Student: The target is a DUF7336 domain-containing protein from Gilliamella: MQKIYYLYHVRYEDTDDEDVKVIGIYSSRKQAKLAIERMKKKPGFIDFPDDFQIIQDVINREGWLEGFVTC

The starting nanobody, numbered sequentially along its chain, is: QVQLVESGGGSAQPGGSLRLSCAVSGSFIAHLKMGWFRQAPGKQRELVARISALSGTTNYADSVKGRFTISRDNGWNTVYLQSNSLKPEDSAVYYCNVQINYFDSDGKYDYWGQGTQVTVSS

Modelled complex:
Amino acid sequence: MQKIYYLYHVRYEDTDDEDVKVIGIYSSRKQAKLAIERMKKKPGFIDFPDDFQIIQDVINREGWLEGFVTC
Amino acid sequence: QVQLVESGGGSAQPGGSLRLSCAVSGSFIAHLKMGWFRQAPGKQRELVARISALSGTTNYADSVKGRFTISRDNGWNTVYLQSNSLKPEDSAVYYCNVQINYFDSDGKYDYWGQGTQVTVSS
């Protein structure tokens, strides 16, 4: 089972003004956390360092969707 | 690169049901902000339903609340619209939308499907 970690920066979650920025896709939670440390020092993020979210996902092998591999 | 493919449109009788599907391909990004819009002849395109990127919170236009349900396939890039109790006023071309906002770009990327026709006869 392959696991991947999406990193997002989210402002105004669940409102009409929800703004989700895609930061990257990482091979481990540790790598995603290291990316947060790099990103929170950048313009646009330095004032919102607590708005990052890591989403773990897995690649499923059944059928078309289960056979779709991202690596 | 990124493509949206709608399906499930067609004709229905008043009170009937249709299930619309939208699959996003050509992207490795999951958990996207997705929605359904519609446009009837002579009218502006309007939001029908949307689902938030991460939490999965849903929102509906007042005209469809209680009749339409938006849902998403377990984090993969497919969204559905279950359209029940259809009325002639629901006749329109239905479009799927996904927004992708990359951190290193100055703008959002909006991707739209070609649309699927829903026709509810009188």

Tutor: Every structure and outcome here is a computed prediction, with nothing measured experimentally.

Student: What happens in the first round, with p.Phe28Asp/p.Ser55Pro?

Tutor: It ranks worse, so the starting design remains the parent. The binder's Phe28 in CDR1 hydrogen-bonds through its backbone to target Tyr6, and its Ser55 in CDR2 bonds to target Asp14. The variant cannot be placed reliably. Proline lacks serine's hydroxyl and backbone NH, a plausible cost, but either mutation could be responsible.

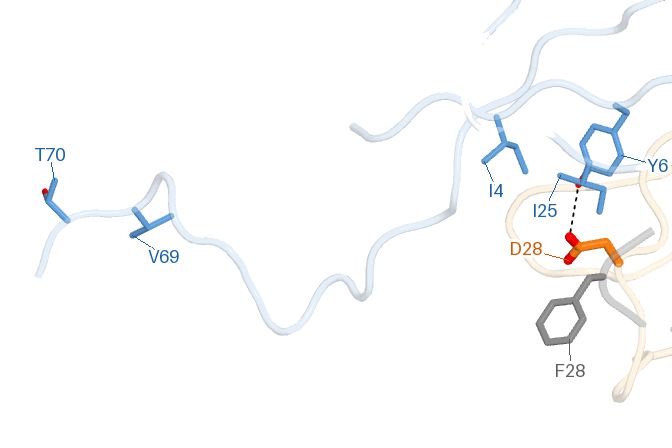
Position 28 with p.Phe28Asp near target Ile4, Tyr6 and Ile25, with the old side chain gray, the new one orange and target residues blue. In every panel, a dashed line is a polar contact in that particular model; a bond that most other predictions lack is treated as absent in the text.

Student: And p.Ile29Val/p.Ala53Pro?

Tutor: The predicted effect is neutral, and the parent stays. In a somewhat altered pose, the smaller Val29 keeps target Val22 but trades Ile25 for Tyr8. Pro53 still touches target Val20, though it cannot donate alanine's backbone hydrogen bond to Glu18.

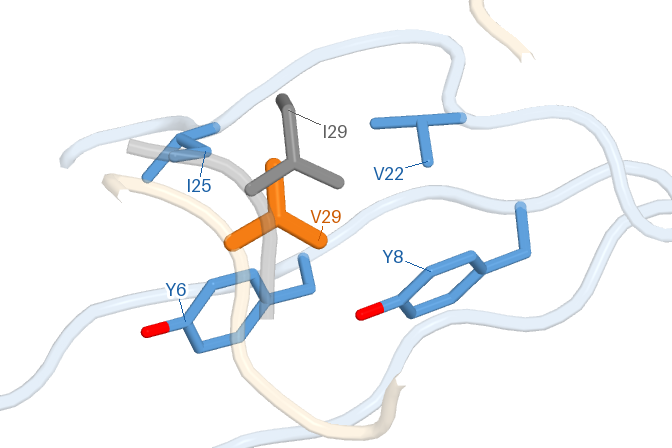
The p.Ile29Val site with target Tyr6, Tyr8, Val22 and Ile25.

Student: What about p.Leu54Gly/p.Asn101Ile?

Tutor: That pair is predicted to diminish binding, and no dependable pose emerges. The parent's Leu54 lies against target Tyr8, Val10 and Gln53, while Asn101 in CDR3 bonds to target Asp19 and pairs backbones with Val22. Glycine removes a hydrophobic side chain and isoleucine replaces a polar one, and their effects cannot be separated.

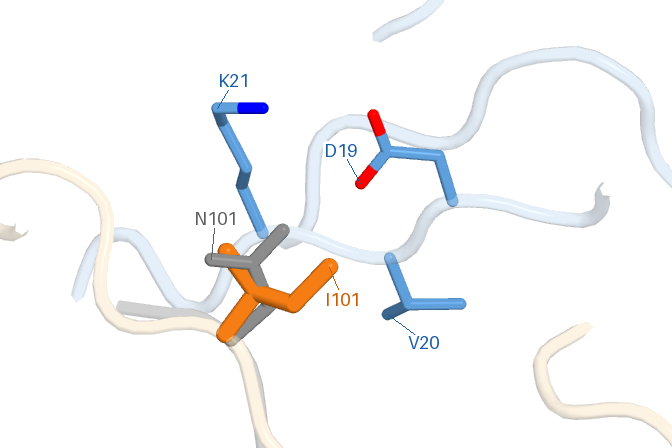
The p.Asn101Ile site with target Asp19, Val20 and Lys21.

Student: How does p.Ala53Pro do alone?

Tutor: It ranks about level with the parent and is not kept. Again the contact with target Val20 survives and the backbone bond to Glu18 goes. The binder's Ser52 now bonds to Glu18, which may compensate.

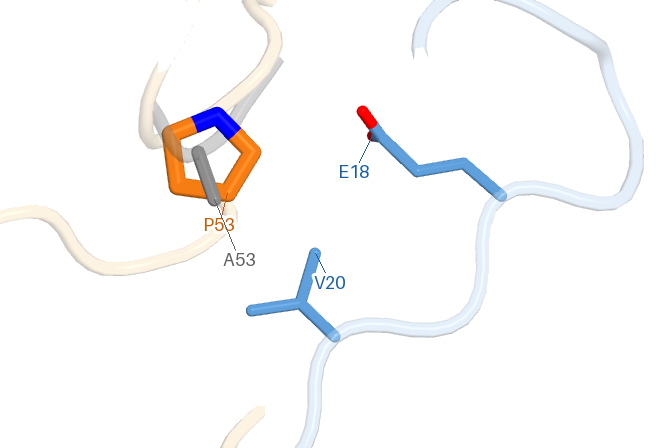
The p.Ala53Pro site with target Glu18 and Val20.

Student: Next is p.Thr57Ile/p.Asn101Gln.

Tutor: The predicted effect is positive, making this the new parent. Ile57 gives up threonine's hydrogen bond to target Asp14 and rests against Asp14 and Thr15. Gln101 loses the bond to target Asp19 but keeps the Lys21 contact and the backbone pairing with Val22.

The binder also resettles: Leu54 leaves target Gln53 for Val20 and a backbone bond to Glu18, Ser55 bonds to the backbone of target Asp14, and Ser52 lets go of Asp14. A better-seated CDR2 may explain the gain, though neither mutation is isolated.

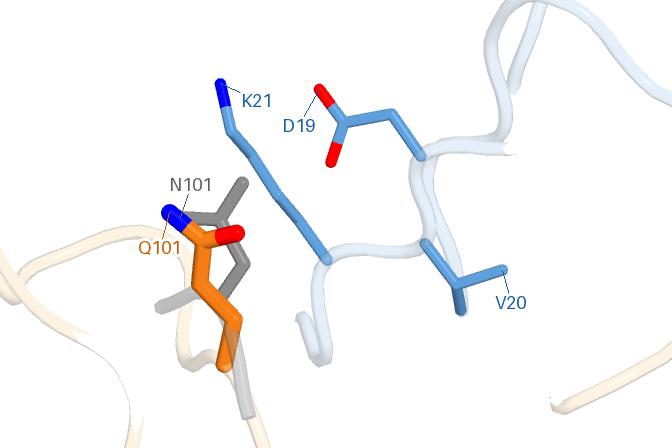
The p.Asn101Gln site with target Asp19, Val20 and Lys21.

Student: What does p.His31Arg do?

Tutor: It ranks worse than the parent. His31 in CDR1 nestles against target Tyr6, Tyr8 and Ile55 and hydrogen-bonds to Tyr8. Arginine retains only a backbone bond to Tyr8, so a compact ring seems to suit this aromatic patch better than a long, charged chain.

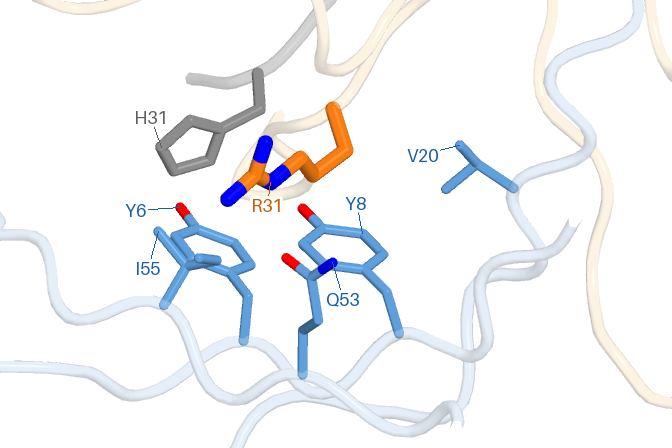
The p.His31Arg site with target Tyr6, Tyr8 and Ile55.

Student: And p.Ala30Pro/p.Phe103Tyr?

Tutor: Together they are predicted to boost binding, and both carry forward. Pro30 touches target Tyr6 as alanine did. Tyr103 keeps the backbone pairing with target Val22 and lies against Ile23, Met39 and Phe45, with less packing against Val22 here. These contacts don't explain the gain. Proline might stiffen CDR1, but the credit belongs to the pair.

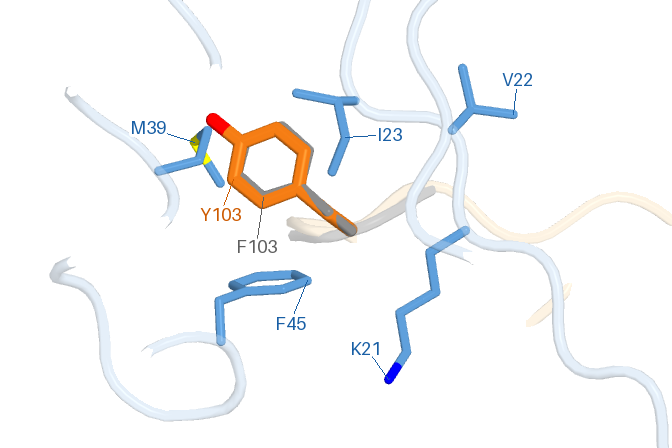
The p.Phe103Tyr site with target Val22, Ile23, Met39 and Phe45.

Student: What comes of p.Asn59Ile?

Tutor: The rank is essentially unchanged, so Asn59 stays in CDR2. It only grazes target Asp16, whereas isoleucine makes fuller contact. Nonpolar bulk beside a carboxylate apparently adds little at this spot.

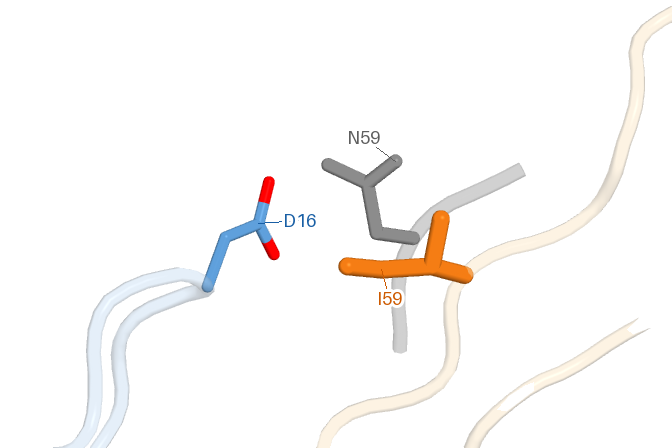
The p.Asn59Ile site with target Asp16.

Student: How about p.Ser55Glu?

Tutor: The predicted effect is strongly negative. The parent's Ser55 hydrogen-bonds to target Asp14 and Glu18, with both side chains and backbones taking part. Glutamate holds no lasting contact, and neighboring Leu54 loses target Glu18 and Val20. New CDR1 contacts with target Tyr8 don't make up for it. Glutamate is probably both too long and unfavorably charged for this acidic loop.

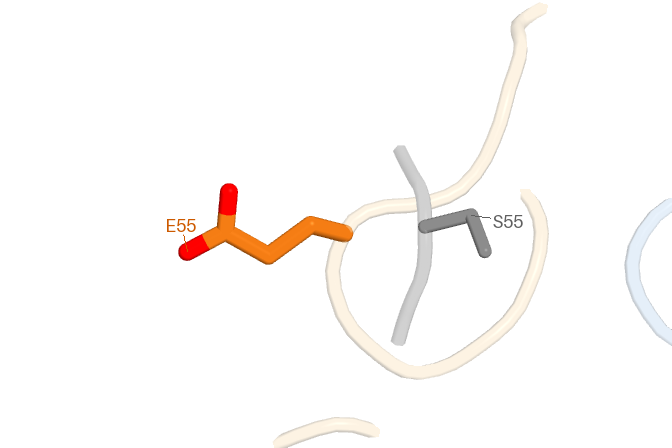
The p.Ser55Glu site, with the old binder laid onto the new pose and no target residue near enough to draw.

Student: And p.Leu54Asp?

Tutor: It ranks far worse, with no trustworthy placement on the target. The parent's Leu54 sits against target Tyr8 and Val20 while its backbone bonds to Glu18. Aspartate would put a negative charge on a hydrophobic patch bordered by acids, likely sacrificing packing and adding repulsion.

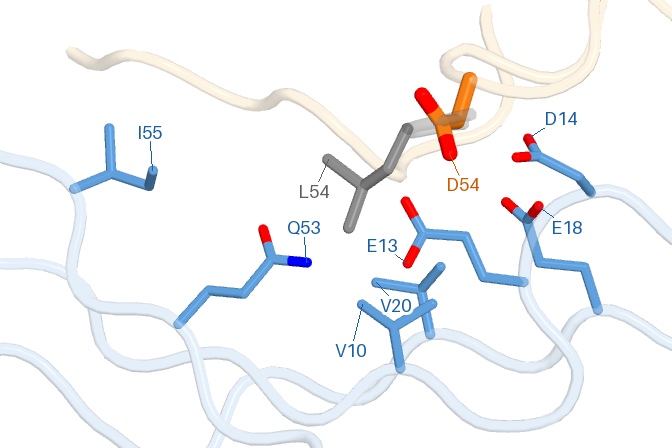
The p.Leu54Asp site with target Val10, Asp14, Glu18 and Val20.

Student: What about p.Ser55Thr?

Tutor: It is predicted to diminish binding sharply. Threonine keeps a hydroxyl, yet it merely touches target Glu13, and the bonds to Asp14 and Glu18 vanish. The binder's His31 also loses target Tyr6 and Tyr8. Even an extra methyl group seems to upset the fit, so size and shape probably matter here as well as charge.

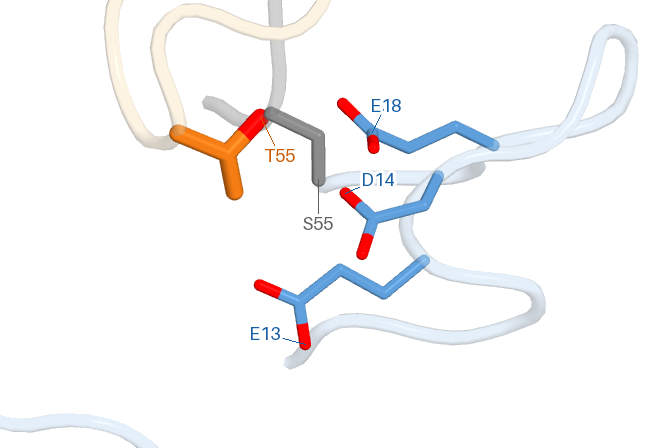
The p.Ser55Thr site with target Glu13, Asp14 and Glu18.

Student: And the same substitution nearby, p.Ser52Thr?

Tutor: This one ranks better and becomes the parent. Ser52 touches target Glu18, while threonine reaches Asp16 as well. Its methyl group may fill a small gap beside the acidic loop. The gain comes despite Ala53 losing its packing against target Val20, and Ser55 against target Asp14.

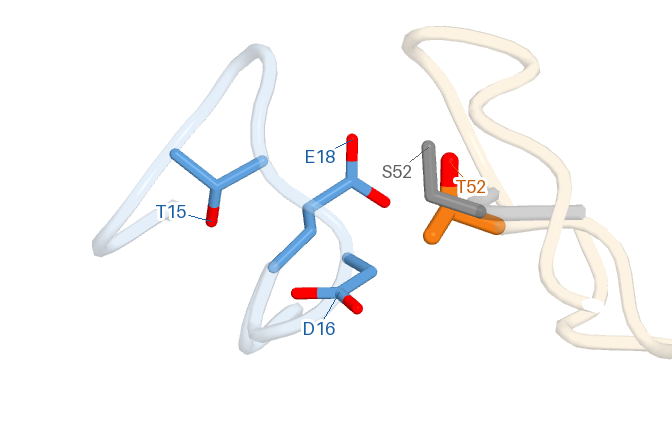
The p.Ser52Thr site with target Thr15, Asp16 and Glu18.

Student: What happens with p.Leu54Ile/p.Tyr103Arg?

Tutor: The predicted effect is negative. Ile54 keeps target Tyr8, Val20 and the backbone bond to Glu18, but trades Val10 for packing against Glu18. Arg103 preserves the backbone pairing and still meets target Ile23 and Met39, yet loses tyrosine's packing against Val22 and Phase45's aromatic ring. Either mutation could be loosening a hydrophobic fit.

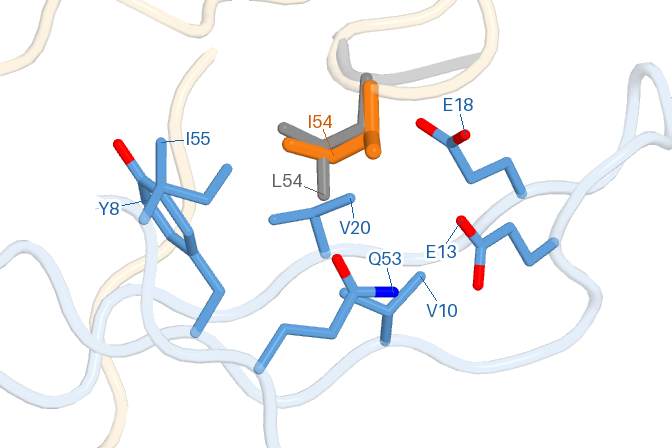
The p.Leu54Ile site with target Tyr8, Val10, Glu18 and Val20.

Student: And p.Phe28Met/p.Thr52Leu?

Tutor: The pair ranks worse. Met28 settles against target Ile25, which phenylalanine only brushes. Leu52 touches target Asp16 and Glu18 as threonine does, but Ser55 loses its bonds to target Asp14, and Ile57 parts from target Asp16. The bulkier leucine may be nudging CDR2 off the loop, although it is not tested alone.

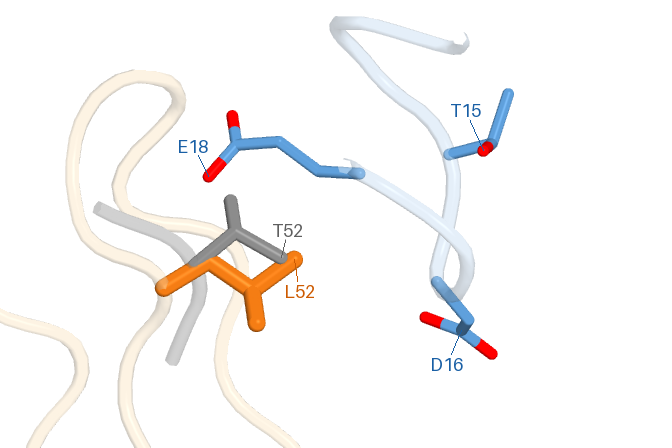
The p.Thr52Leu site with target Thr15, Asp16 and Glu18.

Student: How does p.Ser27Gly/p.Phe28Ala fare?

Tutor: The predicted effect is neutral, and the parent is retained. Binder position 27 has no consistent contact as serine or glycine. Ala28 skims target Tyr6 and Ile25 just as phenylalanine does, suggesting that the ring contributes little.

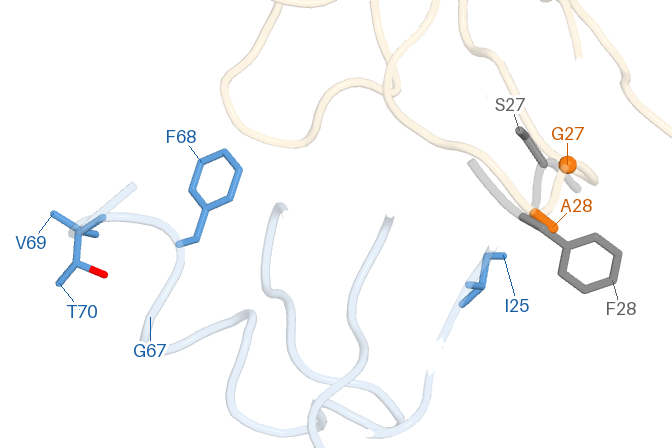
The p.Ser27Gly/p.Phe28Ala sites with target Ile25, Phe68 and Val69.

Student: What about p.Ser55Leu/p.Tyr103Asn?

Tutor: It ranks much worse, and its pose is unreliable. Leucine cannot supply Ser55's hydroxyl bonds to the target's acidic loop, and asparagine lacks the ring that Tyr103 lays against target Ile23, Met39 and Phe45. Both are plausible costs, and the result fits the other substitutions at position 55.

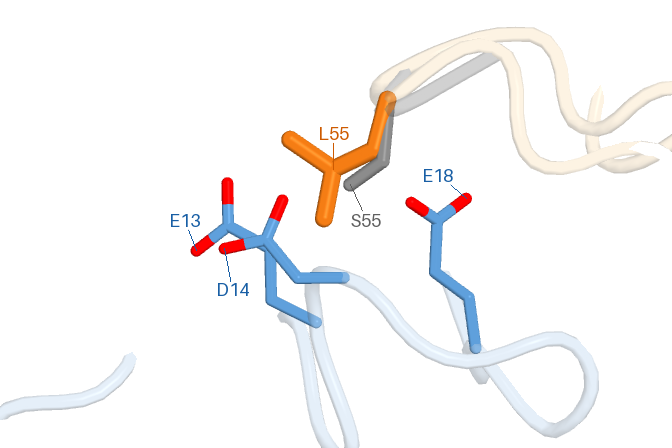
The p.Ser55Leu site, with the variant laid onto the earlier design's pose beside target Glu13, Asp14 and Glu18.

Student: And p.Ala53Leu?

Tutor: A large drop in binding is predicted, with no credible pose. The parent's Ala53 bonds through its backbone to target Glu18. Proline gave up that bond without penalty in the starting design, so the likelier problem is that leucine has too little room.

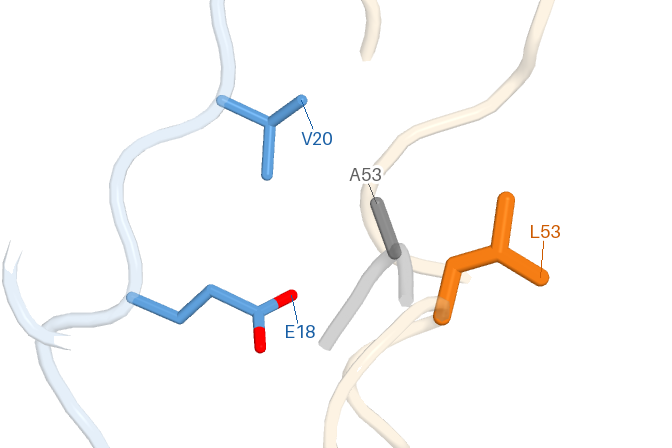
The p.Ala53Leu site with target Glu18 and Val20.

Student: What does p.Phe28Lys/p.Gln101Asn do?

Tutor: It ranks about the same, leaving the parent in place. Lys28 remains at the fringe of target Tyr6 and Ile25. Asn101 regains the bond to target Asp19, gives up the Lys21 contact and keeps the backbone pairing with Val22. Either amide seems acceptable, which hints that Ile57 mattered more in their shared round, without proving it.

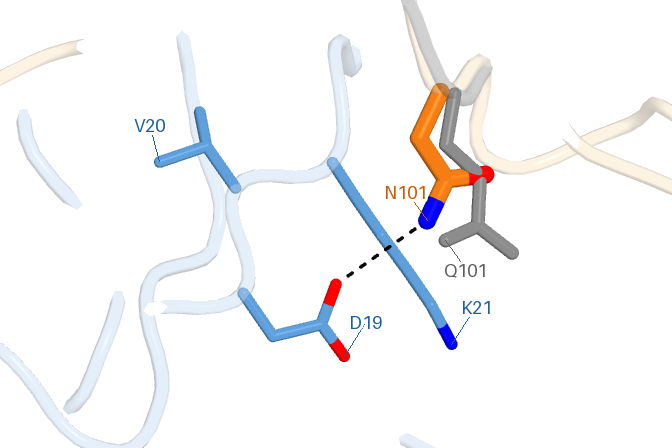
The p.Gln101Asn site with target Asp19, Val20 and Lys21.

Student: Which design is best overall?

Tutor: The one carrying p.Ala30Pro/p.Ser52Thr/p.Thr57Ile/p.Asn101Gln/p.Phe103Tyr. It ranks far better than the start, and its predicted interface is moderately confident.

Its sequence is: QVQLVESGGGSAQPGGSLRLSCAVSGSFIPHLKMGWFRQAPGKQRELVARITALSGITNYADSVKGRFTISRDNGWNTVYLQSNSLKPEDSAVYYCNVQIQYYDSDGKYDYWGQGTQVTVSS

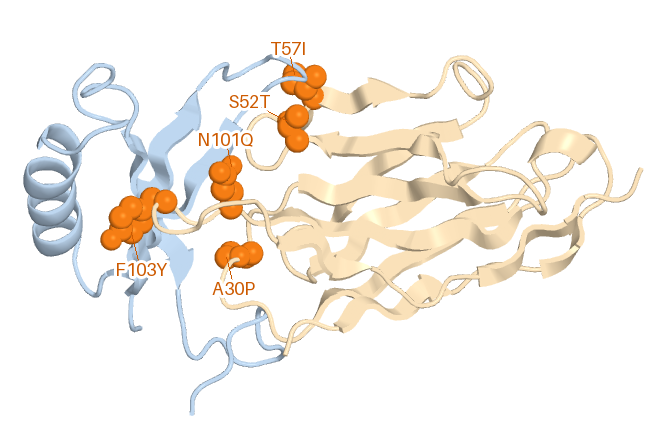
The whole final complex, with the target pale blue, the binder pale orange and side chains that differ from the start as orange spheres.

Student: So what does this target want from a binder?

Tutor: The predictions favor a closely fitted CDR2 along the target's acidic loop from Asp14 to Glu18. That means serine at binder position 55 for hydrogen bonding, a compact residue at 53, threonine at 52, and leucine at 54 to cover target Tyr8, Val10 and Val20. Ile57 lines the same loop, though its benefit appears only alongside Gln101.

In CDR1, they favor His31 against target Tyr6, Tyr8 and Ile55, with Pro30 beside it. In CDR3, positions 101 and 103 pair backbones with target Val22. An amide suits 101, and an aromatic ring appears to suit 103, facing target Ile23, Met39 and Phe45, although that position is only ever changed with another.

Binder positions 27, 28 and 59 look more forgiving. The predictions argue against acidic residues at 54 or 55, even slight extra bulk at 55, leucine at 53 and probably at 52, and arginine at 31.